Nanobody mutations at a charged surface of Haloferax ThiS

A proline stands out among the aspartates, glutamates and arginines of the helices and adjoining loop that form this site on ThiS, a sulfur carrier protein from Haloferax. The binder was a nanobody of 113 residues.

Target sequence: MQVTVYGPLRSAAGGKTVDVAPSGATVRDLLDAFVARHPSAETHLYDESGGVRPSVRVMVGARKAALDDAIPDGEPVKLFPAMRGG

Starting nanobody: EVQLVESGGGVVQPGGSLRLSCVASRIISSSRVMAWYRQTPGNQRDWLATITSRGTTDYADSVKGRFTVSRDNAKNTVYLQMNSLRPEDTALYYCRDIFYGYWGQGTLVTVSS

This is the structural model for those sequences.
């Protein structure tokens, strides 16, 4: 699926839009697959404990998706990194 | 602070196999994204493989199908199984703790007749 990325995720991914093949069905699985492909993105998405940072946002269409939501077909997906400071 | 020590490098013939190990000095590797890189003289370190904290793996096209990354959290160790080795795989191999940016000292792999 295609994902639009923002901020420092663009440098980590080498572009504004990247293809991601999720390891499973959820938004959490999308983030995991993204980091497996683009490891330098880890610090922008996860804290030192391996948890997703609270300020990370995944937008599906116009709405913010929860980490355990299923990944819909055919809607634009946008991934925003954690805010500076954590 | 975490220290990473790679081992398992050596000289092998083309078509051979080696298993690299990367041991972390502390128990934090189970929650870390860990990756393998390699470097030839005069070049940047090239990404080869990643294993995430959830166990998801991904690979550079140049090694996909030949290399397998895995982890043993009880031993604070990440492995790189390298099969079907080629002369172009000759390099210094590094593991990396991605979150903190720590590198090991590297282990040399030479693929030569």

All structures and changes in binding came from computation, and none was measured. Residues are numbered sequentially along each chain, not by an antibody scheme. Every mutation was in the nanobody, and the partners named for its residues belong to the target. Each trial was compared with the reference, the best design up to that point.

Trial 1. The nanobody received histidine in place of Thr50 in CDR2, with methionine in place of Ile98 and tryptophan in place of Phe99 in CDR3. Thr50 had hydrogen-bonded to the backbone of the target's Ala36, and Ile98 had rested on Pro39. Phe99 had lain against Glu42, Thr43, Asp47 and Glu48, with a backbone hydrogen bond to Glu42. The variant was expected to be a much weaker binder. It docked differently, with His50 on Ala33, Met98 against Asp32, Val35 and Ala36, and Trp99 without a lasting partner. The larger side chains may not have fitted the original pose, but no single mutation could be blamed.

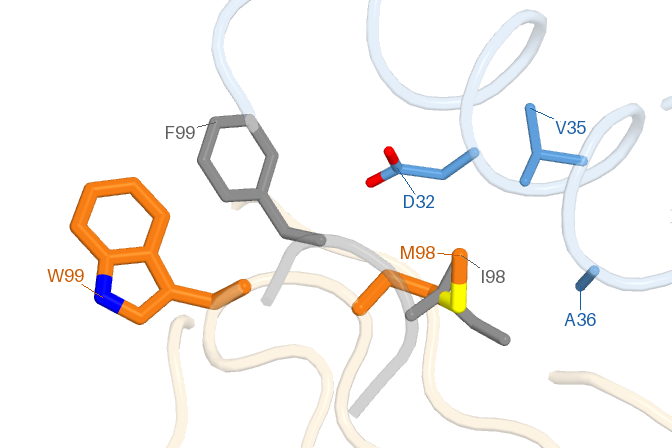
Tryptophan in place of Phe99 and methionine in place of Ile98 near target Asp32, Val35 and Ala36, with the old binder laid onto the new pose (old side chains gray, new ones orange, target residues blue). In every panel, a dashed line is a polar contact in that particular model; some don't hold up in repeat predictions, and the text doesn't count them.

Trial 2. Tryptophan was tested in place of Arg54 in CDR2. The arginine had formed salt bridges with the target's Asp29 and Asp32, while lying close to the like charge of Arg28. By the model, binding became less likely. Trp54 lay against Asp32 and Tyr46, but a neutral ring cannot form salt bridges. Their loss probably outweighed any relief from repulsion by Arg28.

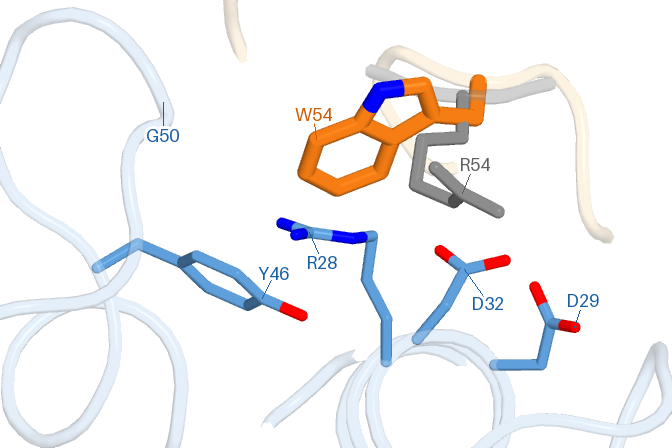
Tryptophan in place of Arg54, with target Arg28, Asp29, Asp32 and Tyr46.

Trial 3. This trial put asparagine in place of Val33 in CDR1. The valine had touched the target's Val35 and Glu42, and its backbone had hydrogen-bonded to Glu42. Predicted binding was essentially unchanged, and the reference was retained. Asn33 made a side-chain hydrogen bond to Glu42 but left Val35, and the backbone bonds from nanobody positions 33 and 99 to Glu42 disappeared. The polar gain and these losses appeared to cancel.

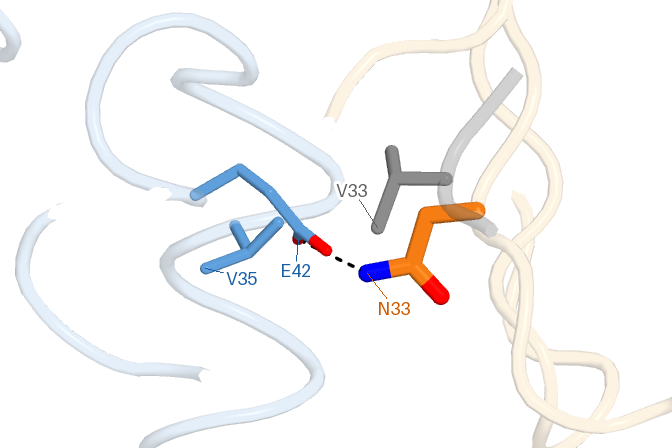
Asparagine in place of Val33, beside target Val35 and Glu42.

Trial 4. Phenylalanine in place of Val33 was combined with serine in place of Thr52 and glycine in place of Asp58, both in CDR2. Val33 had sat against Val35 and Glu42, Thr52 had hydrogen-bonded to Asp32, and Asp58 had formed a salt bridge with Arg37. The model rated this design far less likely to bind. Phe33 reached Asp32 and Tyr46 as well as the valine's partners, but Ser52 and Gly58 hardly met the target. The nanobody's Tyr59 also lost its backbone hydrogen bond to Arg37. A loosened CDR2 was a plausible cause, although the mutations were not separated.

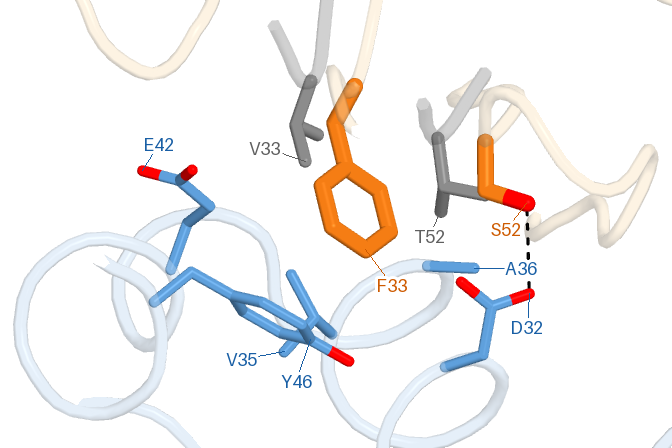
Phenylalanine in place of Val33 and serine in place of Thr52, with target Asp32, Val35, Ala36, Glu42 and Tyr46.

Trial 5. The only mutation was tyrosine in place of Thr52, which had fitted against the target's Asp32 and Ala36 and hydrogen-bonded to the aspartate. A much weaker binder was predicted. No reliable pose emerged, so the tyrosine's contacts could not be assigned. The threonine had lain close against a helix, where there was probably too little room for an aromatic ring.

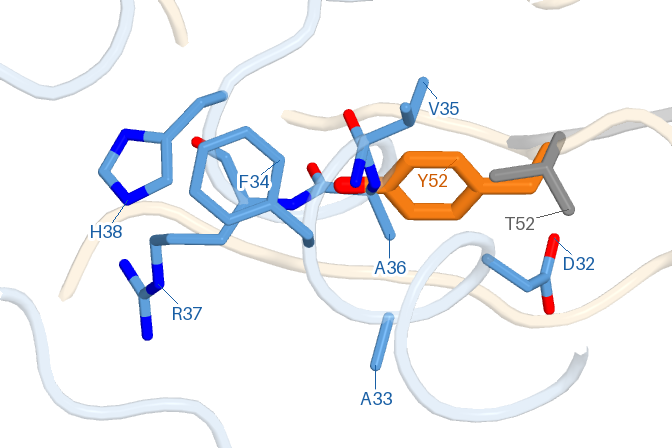
Tyrosine in place of Thr52, with the variant laid onto the earlier pose beside target Asp32, Val35, Ala36 and Arg37.

Trial 6. The variant carried histidine in place of Val33, phenylalanine in place of Ile98 and glutamine in place of Phe99. All of the old residues had been nonpolar, with Val33 on Val35 and Glu42, Ile98 on Pro39, and Phe99 spanning Glu42, Thr43, Asp47 and Glu48. It was expected to be a weaker binder. His33 added Tyr46 and Phe98 added Ser40 and Glu42, while Gln99 hydrogen-bonded to the backbone of Tyr46 and Asp47. These contacts may not have compensated for the missing ring at 99 and the lost backbone bonds to Glu42, but the cause remained uncertain.

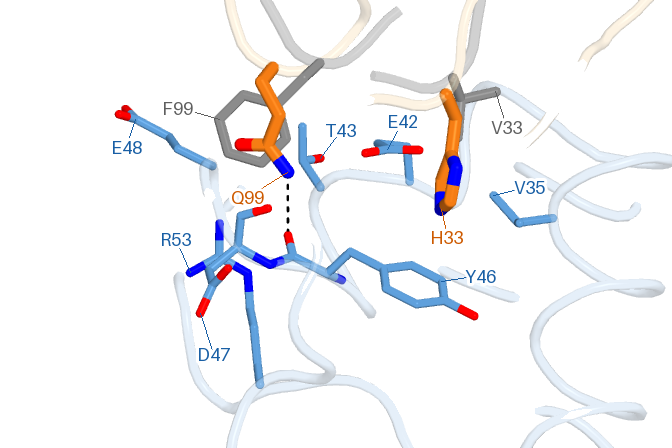
Glutamine in place of Phe99 and histidine in place of Val33, with target Val35, Glu42, Tyr46, Asp47 and Glu48.

Trial 7. Leucine was introduced alone in place of Phe99, whose ring had covered the target's Glu42, Thr43, Asp47 and Glu48. The modelled likelihood of binding fell. Leu99 kept only Glu48, and neither it nor the nanobody's Val33 retained a backbone bond to Glu42. Hydrophobicity alone therefore seemed insufficient here, since a broad, flat ring could cover surface that a branched chain missed.

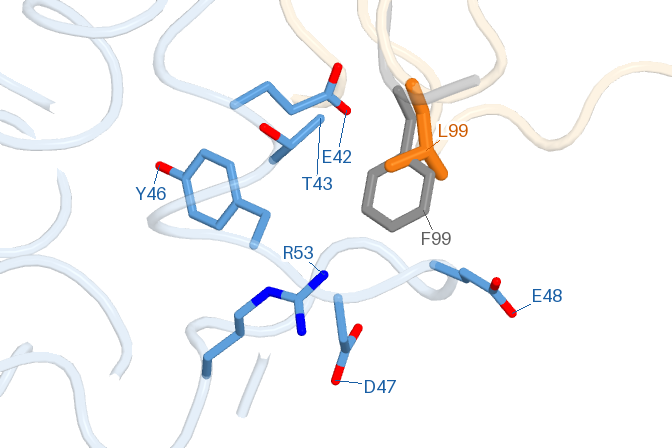
Leucine in place of Phe99, with target Glu42, Thr43, Asp47 and Glu48.

Trial 8. The mutations were leucine in place of Val33, asparagine in place of Thr56 in CDR2, and phenylalanine in place of Ile98. Val33 had contacted Val35 and Glu42, Thr56 had hydrogen-bonded to Asp32, and Ile98 had touched Pro39. The prediction was for a weaker binder. The nanobody took up another pose, bringing Leu33 to Asp32 and Ala33, Asn56 to Pro22, and Phe98 to Asp32, Val35 and Ala36. Added bulk or the lost threonine hydroxyl might have prompted the move, but the trial could not distinguish them.

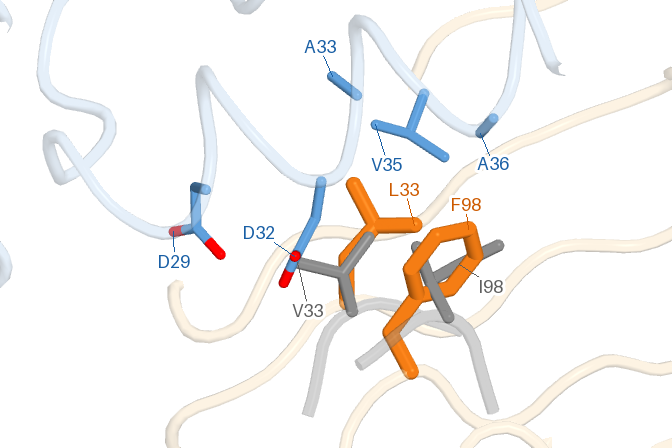
Leucine in place of Val33 and phenylalanine in place of Ile98 near target Asp32, Ala33, Val35 and Ala36, with the old binder laid onto the new pose.

Trial 9. Methionine in place of Ile98, whose sole partner had been the target's Pro39, was now tested by itself. This design was expected to be a stronger binder and became the reference. Met98 stayed on Pro39 and extended to Ser40, and the nanobody's Arg32 gained a salt bridge with Glu48. The longer, flexible side chain probably followed the surface around the proline more closely. The setback in trial 1 thus appeared to involve the accompanying mutations.

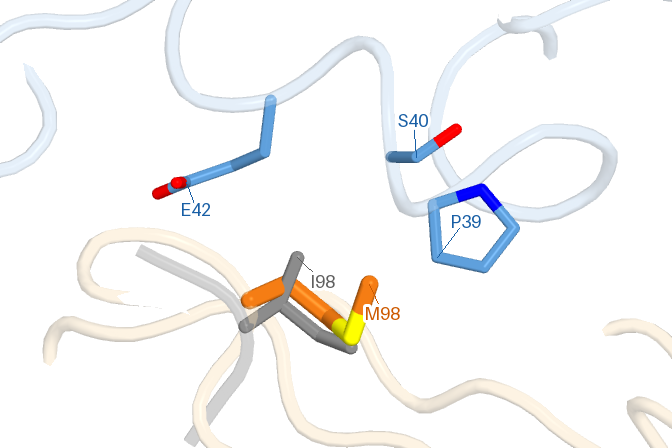
Methionine in place of Ile98, with target Pro39, Ser40 and Glu42.

Trial 10. The Met98 reference received aspartate in place of Tyr59, leucine in place of Phe99 and asparagine in place of Tyr100. Tyr59 in CDR2 had bonded through its backbone to Arg37. In CDR3, Phe99 had covered Glu42, Thr43, Asp47 and Glu48, and Tyr100 had hydrogen-bonded to Glu48. Binding was far less likely, by the model. Asp59 and Asn100 found no consistent partners, Leu99 held only Glu42 and Glu48, and the salt bridge from the nanobody's Arg32 vanished. Losses at both ends of the interface probably added to the cost already seen for leucine.

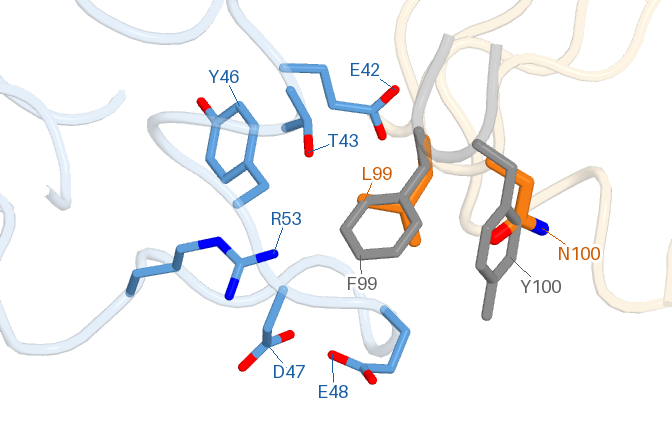
Leucine in place of Phe99 and asparagine in place of Tyr100, with target Glu42, Thr43, Asp47 and Glu48.

Trial 11. Valine in place of Thr50 was joined by isoleucine in place of Thr57 and glycine in place of Phe99. Thr50 had hydrogen-bonded to the Ala36 backbone and touched Pro39, its CDR2 neighbor Thr57 had only grazed Ala36, and Phe99 had stretched from Glu42 to Glu48. The result was expected to be a far weaker binder. The model could not place it with confidence, so no contacts were available to explain this. Removing a bonding hydroxyl and the whole ring together may have left too little to fix the pose.

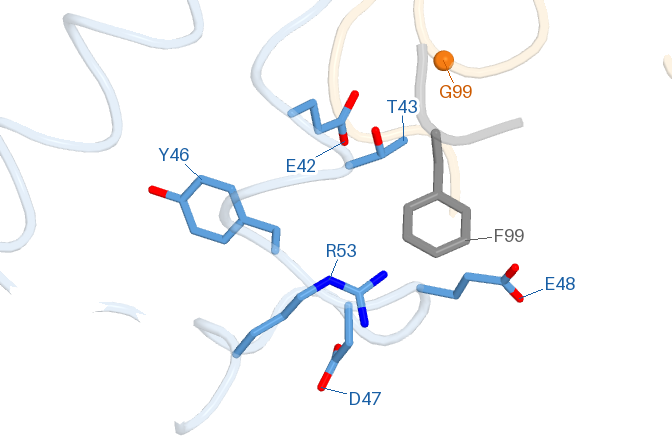
Glycine in place of Phe99, with target Glu42, Thr43, Asp47 and Glu48.

Trial 12. Asparagine was examined in place of Phe99, again removing the ring that had lain across the target's Glu42, Thr43, Asp47 and Glu48. Predicted binding weakened sharply. Asn99 hydrogen-bonded to Glu42 but reached nothing else. Elsewhere in the nanobody, Arg32 lost its salt bridge and Tyr100 its hydrogen bond to Glu48. The ring therefore seemed to support its neighbors' contacts with the acidic loop as well as making its own.

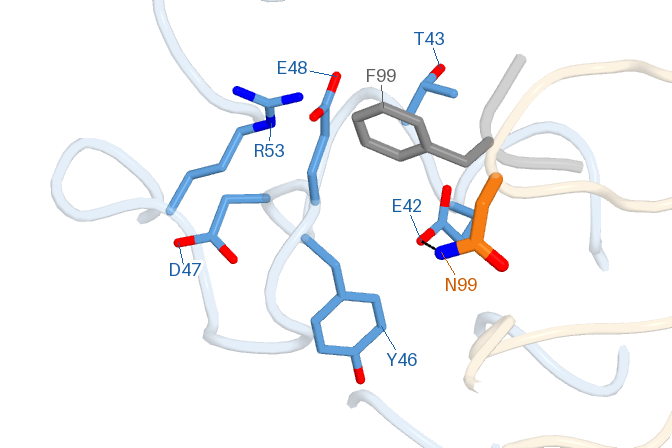
Asparagine in place of Phe99, with target Glu42, Thr43, Asp47 and Glu48.

Trial 13. This variant had alanine in place of Arg32 in CDR1, methionine in place of Phe99 and aspartate in place of Tyr100. Each old residue had touched the target's Glu48, with Arg32 contributing a salt bridge and a hydrogen bond to its backbone, and Tyr100 a further hydrogen bond. The model judged it less likely to bind. Met99 kept Glu48 and the backbone bond to Glu42, but Ala32 merely brushed Glu42 and Asp100 had no stable contact. Taking away a positive charge and adding a negative one probably suited the acidic loop poorly, though the ring was lost too.

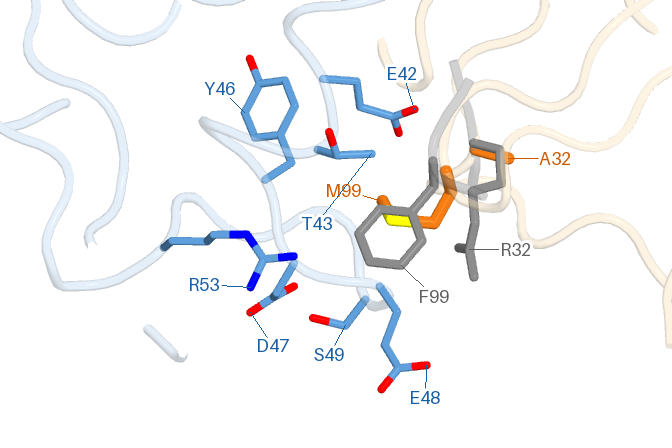
Methionine in place of Phe99 and alanine in place of Arg32, with target Glu42, Asp47, Glu48 and Ser49.

Trial 14. Valine in place of Thr50 was tested alone. The threonine had touched the target's Ala36 and Pro39 and hydrogen-bonded to the Ala36 backbone. A much weaker binder was expected. Val50 still touched Ala36 but made no hydrogen bond, and the nanobody's Trp47 lost contact with Arg37 while its Arg32 lost the Glu48 salt bridge. Valine closely resembles threonine in shape, with a methyl instead of the hydroxyl, so the missing hydrogen bond was the likely cause.

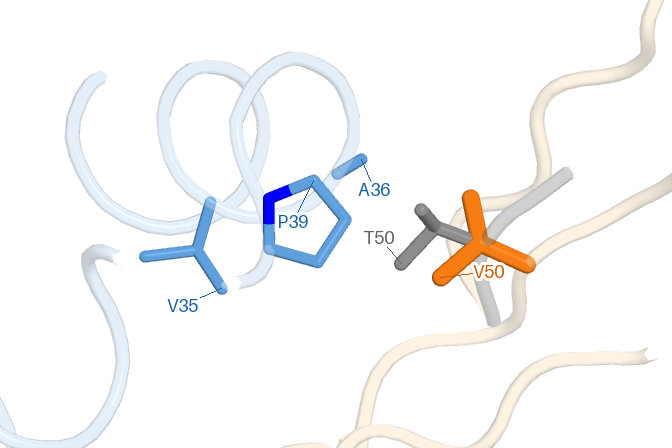
Valine in place of Thr50, with target Val35, Ala36 and Pro39.

Trial 15. The mutation was leucine in place of Tyr59, which had engaged the target's Arg37 through a backbone hydrogen bond. The variant was about as likely to bind as the reference, by the model, and was not carried forward. Leu59 preserved the bond. Because the contact came from the main chain, this exchange of side chains probably mattered little.

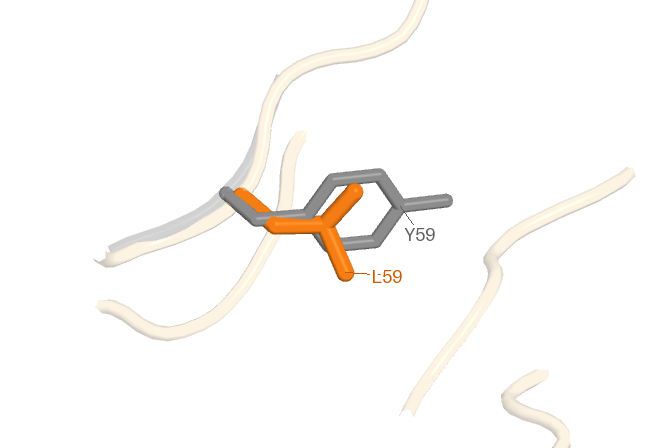
Leucine in place of Tyr59, with no target residue close enough to be drawn.

Trial 16. Threonine was put in place of Val33, which in the current reference touched the target's Val35 and Glu42 without a hydrogen bond. The model made this design more likely to bind, and it became the reference. Thr33 kept both contacts and hydrogen-bonded to Glu42 through its side chain and its backbone. The nanobody's Met98 moved from Ser40 to Glu42, and Phe99 gave up its backbone bond. Threonine apparently supplied a donor, as asparagine had in trial 3, while retaining the branched shape that fitted against Val35.

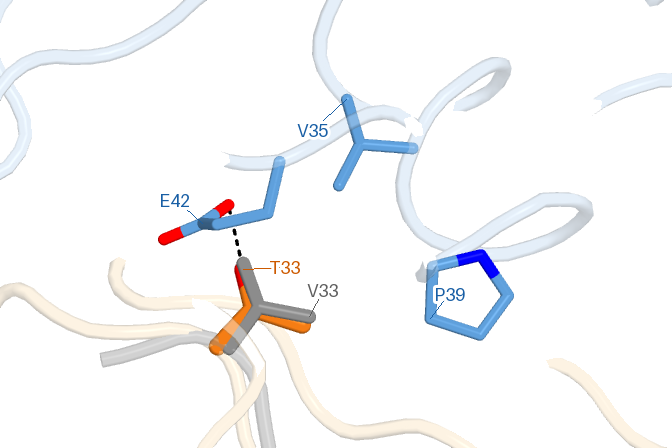
Threonine in place of Val33, with target Val35, Pro39 and Glu42.

Trial 17. The reference, now bearing Thr33 and Met98, received serine in place of Thr50, which had touched the target's Ala36 and bonded to its backbone. Expected binding strength hardly changed, and the reference stood. Ser50 maintained the hydrogen bond and touched both Ala36 and Pro39. Together with trial 14, this suggested that the hydroxyl mattered and the methyl was dispensable.

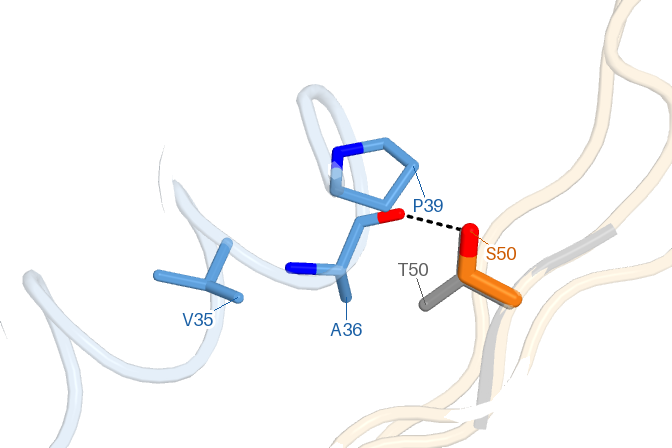
Serine in place of Thr50, with target Val35, Ala36 and Pro39.

Trial 18. Histidine in place of Arg32 was combined with serine in place of Thr50 and tyrosine in place of Phe99. In this reference Arg32 only skimmed Glu42 and Glu48, Thr50 bonded to the Ala36 backbone, and Phe99 covered Glu42, Thr43, Asp47 and Glu48. The combination was expected to be a stronger binder and was adopted. His32 lay against Glu48 and hydrogen-bonded to its backbone, and Ser50 kept the Ala36 bond. Tyr99 retained the ring's contacts and added a hydrogen bond to the target's Arg53. Serine alone had made little difference, so the gain probably came from histidine, tyrosine or both, but neither was tested separately.

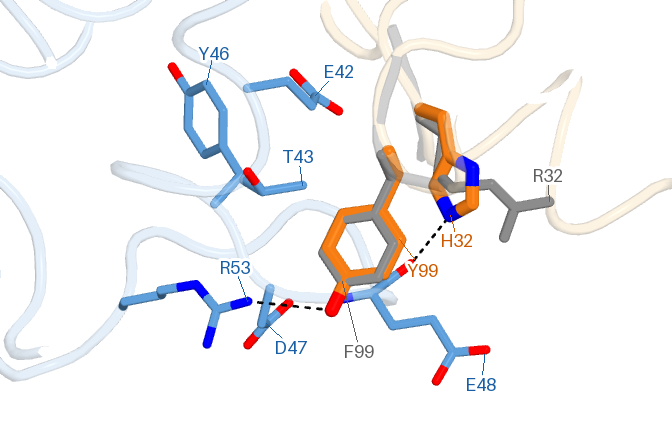
Tyrosine in place of Phe99 and histidine in place of Arg32, with target Glu42, Thr43, Asp47, Glu48 and Arg53.

The design from trial 18 was the best overall, differing from the start by His32, Thr33, Ser50, Met98 and Tyr99. It was expected to be a much stronger binder than the starting nanobody, and its interface was modelled with confidence.

Final nanobody: EVQLVESGGGVVQPGGSLRLSCVASRIISSSHTMAWYRQTPGNQRDWLASITSRGTTDYADSVKGRFTVSRDNAKNTVYLQMNSLRPEDTALYYCRDMYYGYWGQGTLVTVSS

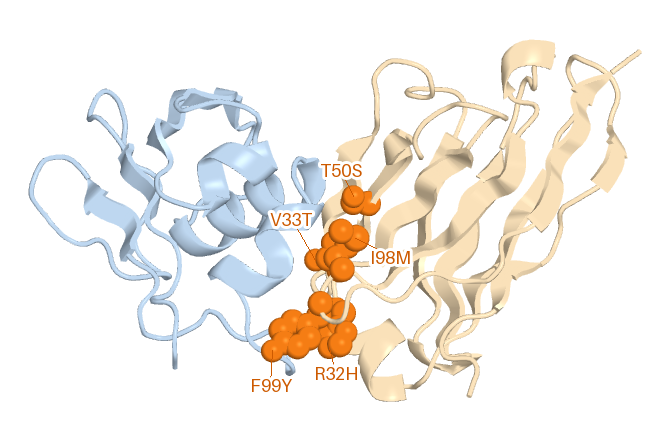
The final complex, with the target pale blue, the nanobody pale orange and the side chains that differ from the start as orange spheres.

Along the target helix bearing Asp32 and Ala36, the predictions favored small hydroxyl residues: threonine or serine at nanobody position 50 to bond to the Ala36 backbone, and the original Thr52 and Thr56 to bond to Asp32. Arginine was preferred to tryptophan at 54. The best design also retained Asp58 opposite Arg37, although neither it nor Thr56 was changed alone, and position 59 tolerated leucine.

Toward the target's Pro39, Glu42 and acidic loop, the predictions favored flexible methionine at nanobody position 98, a compact, branched hydrogen-bond donor at 33, and phenylalanine or tyrosine at 99. His32 and Tyr100 of the best design both hydrogen-bonded to the target's Glu48. The changes most clearly disfavored were removing the hydroxyl at 50, placing a bulky ring at 52, giving up the positive charge at 54 and exchanging the ring at 99 for a smaller side chain.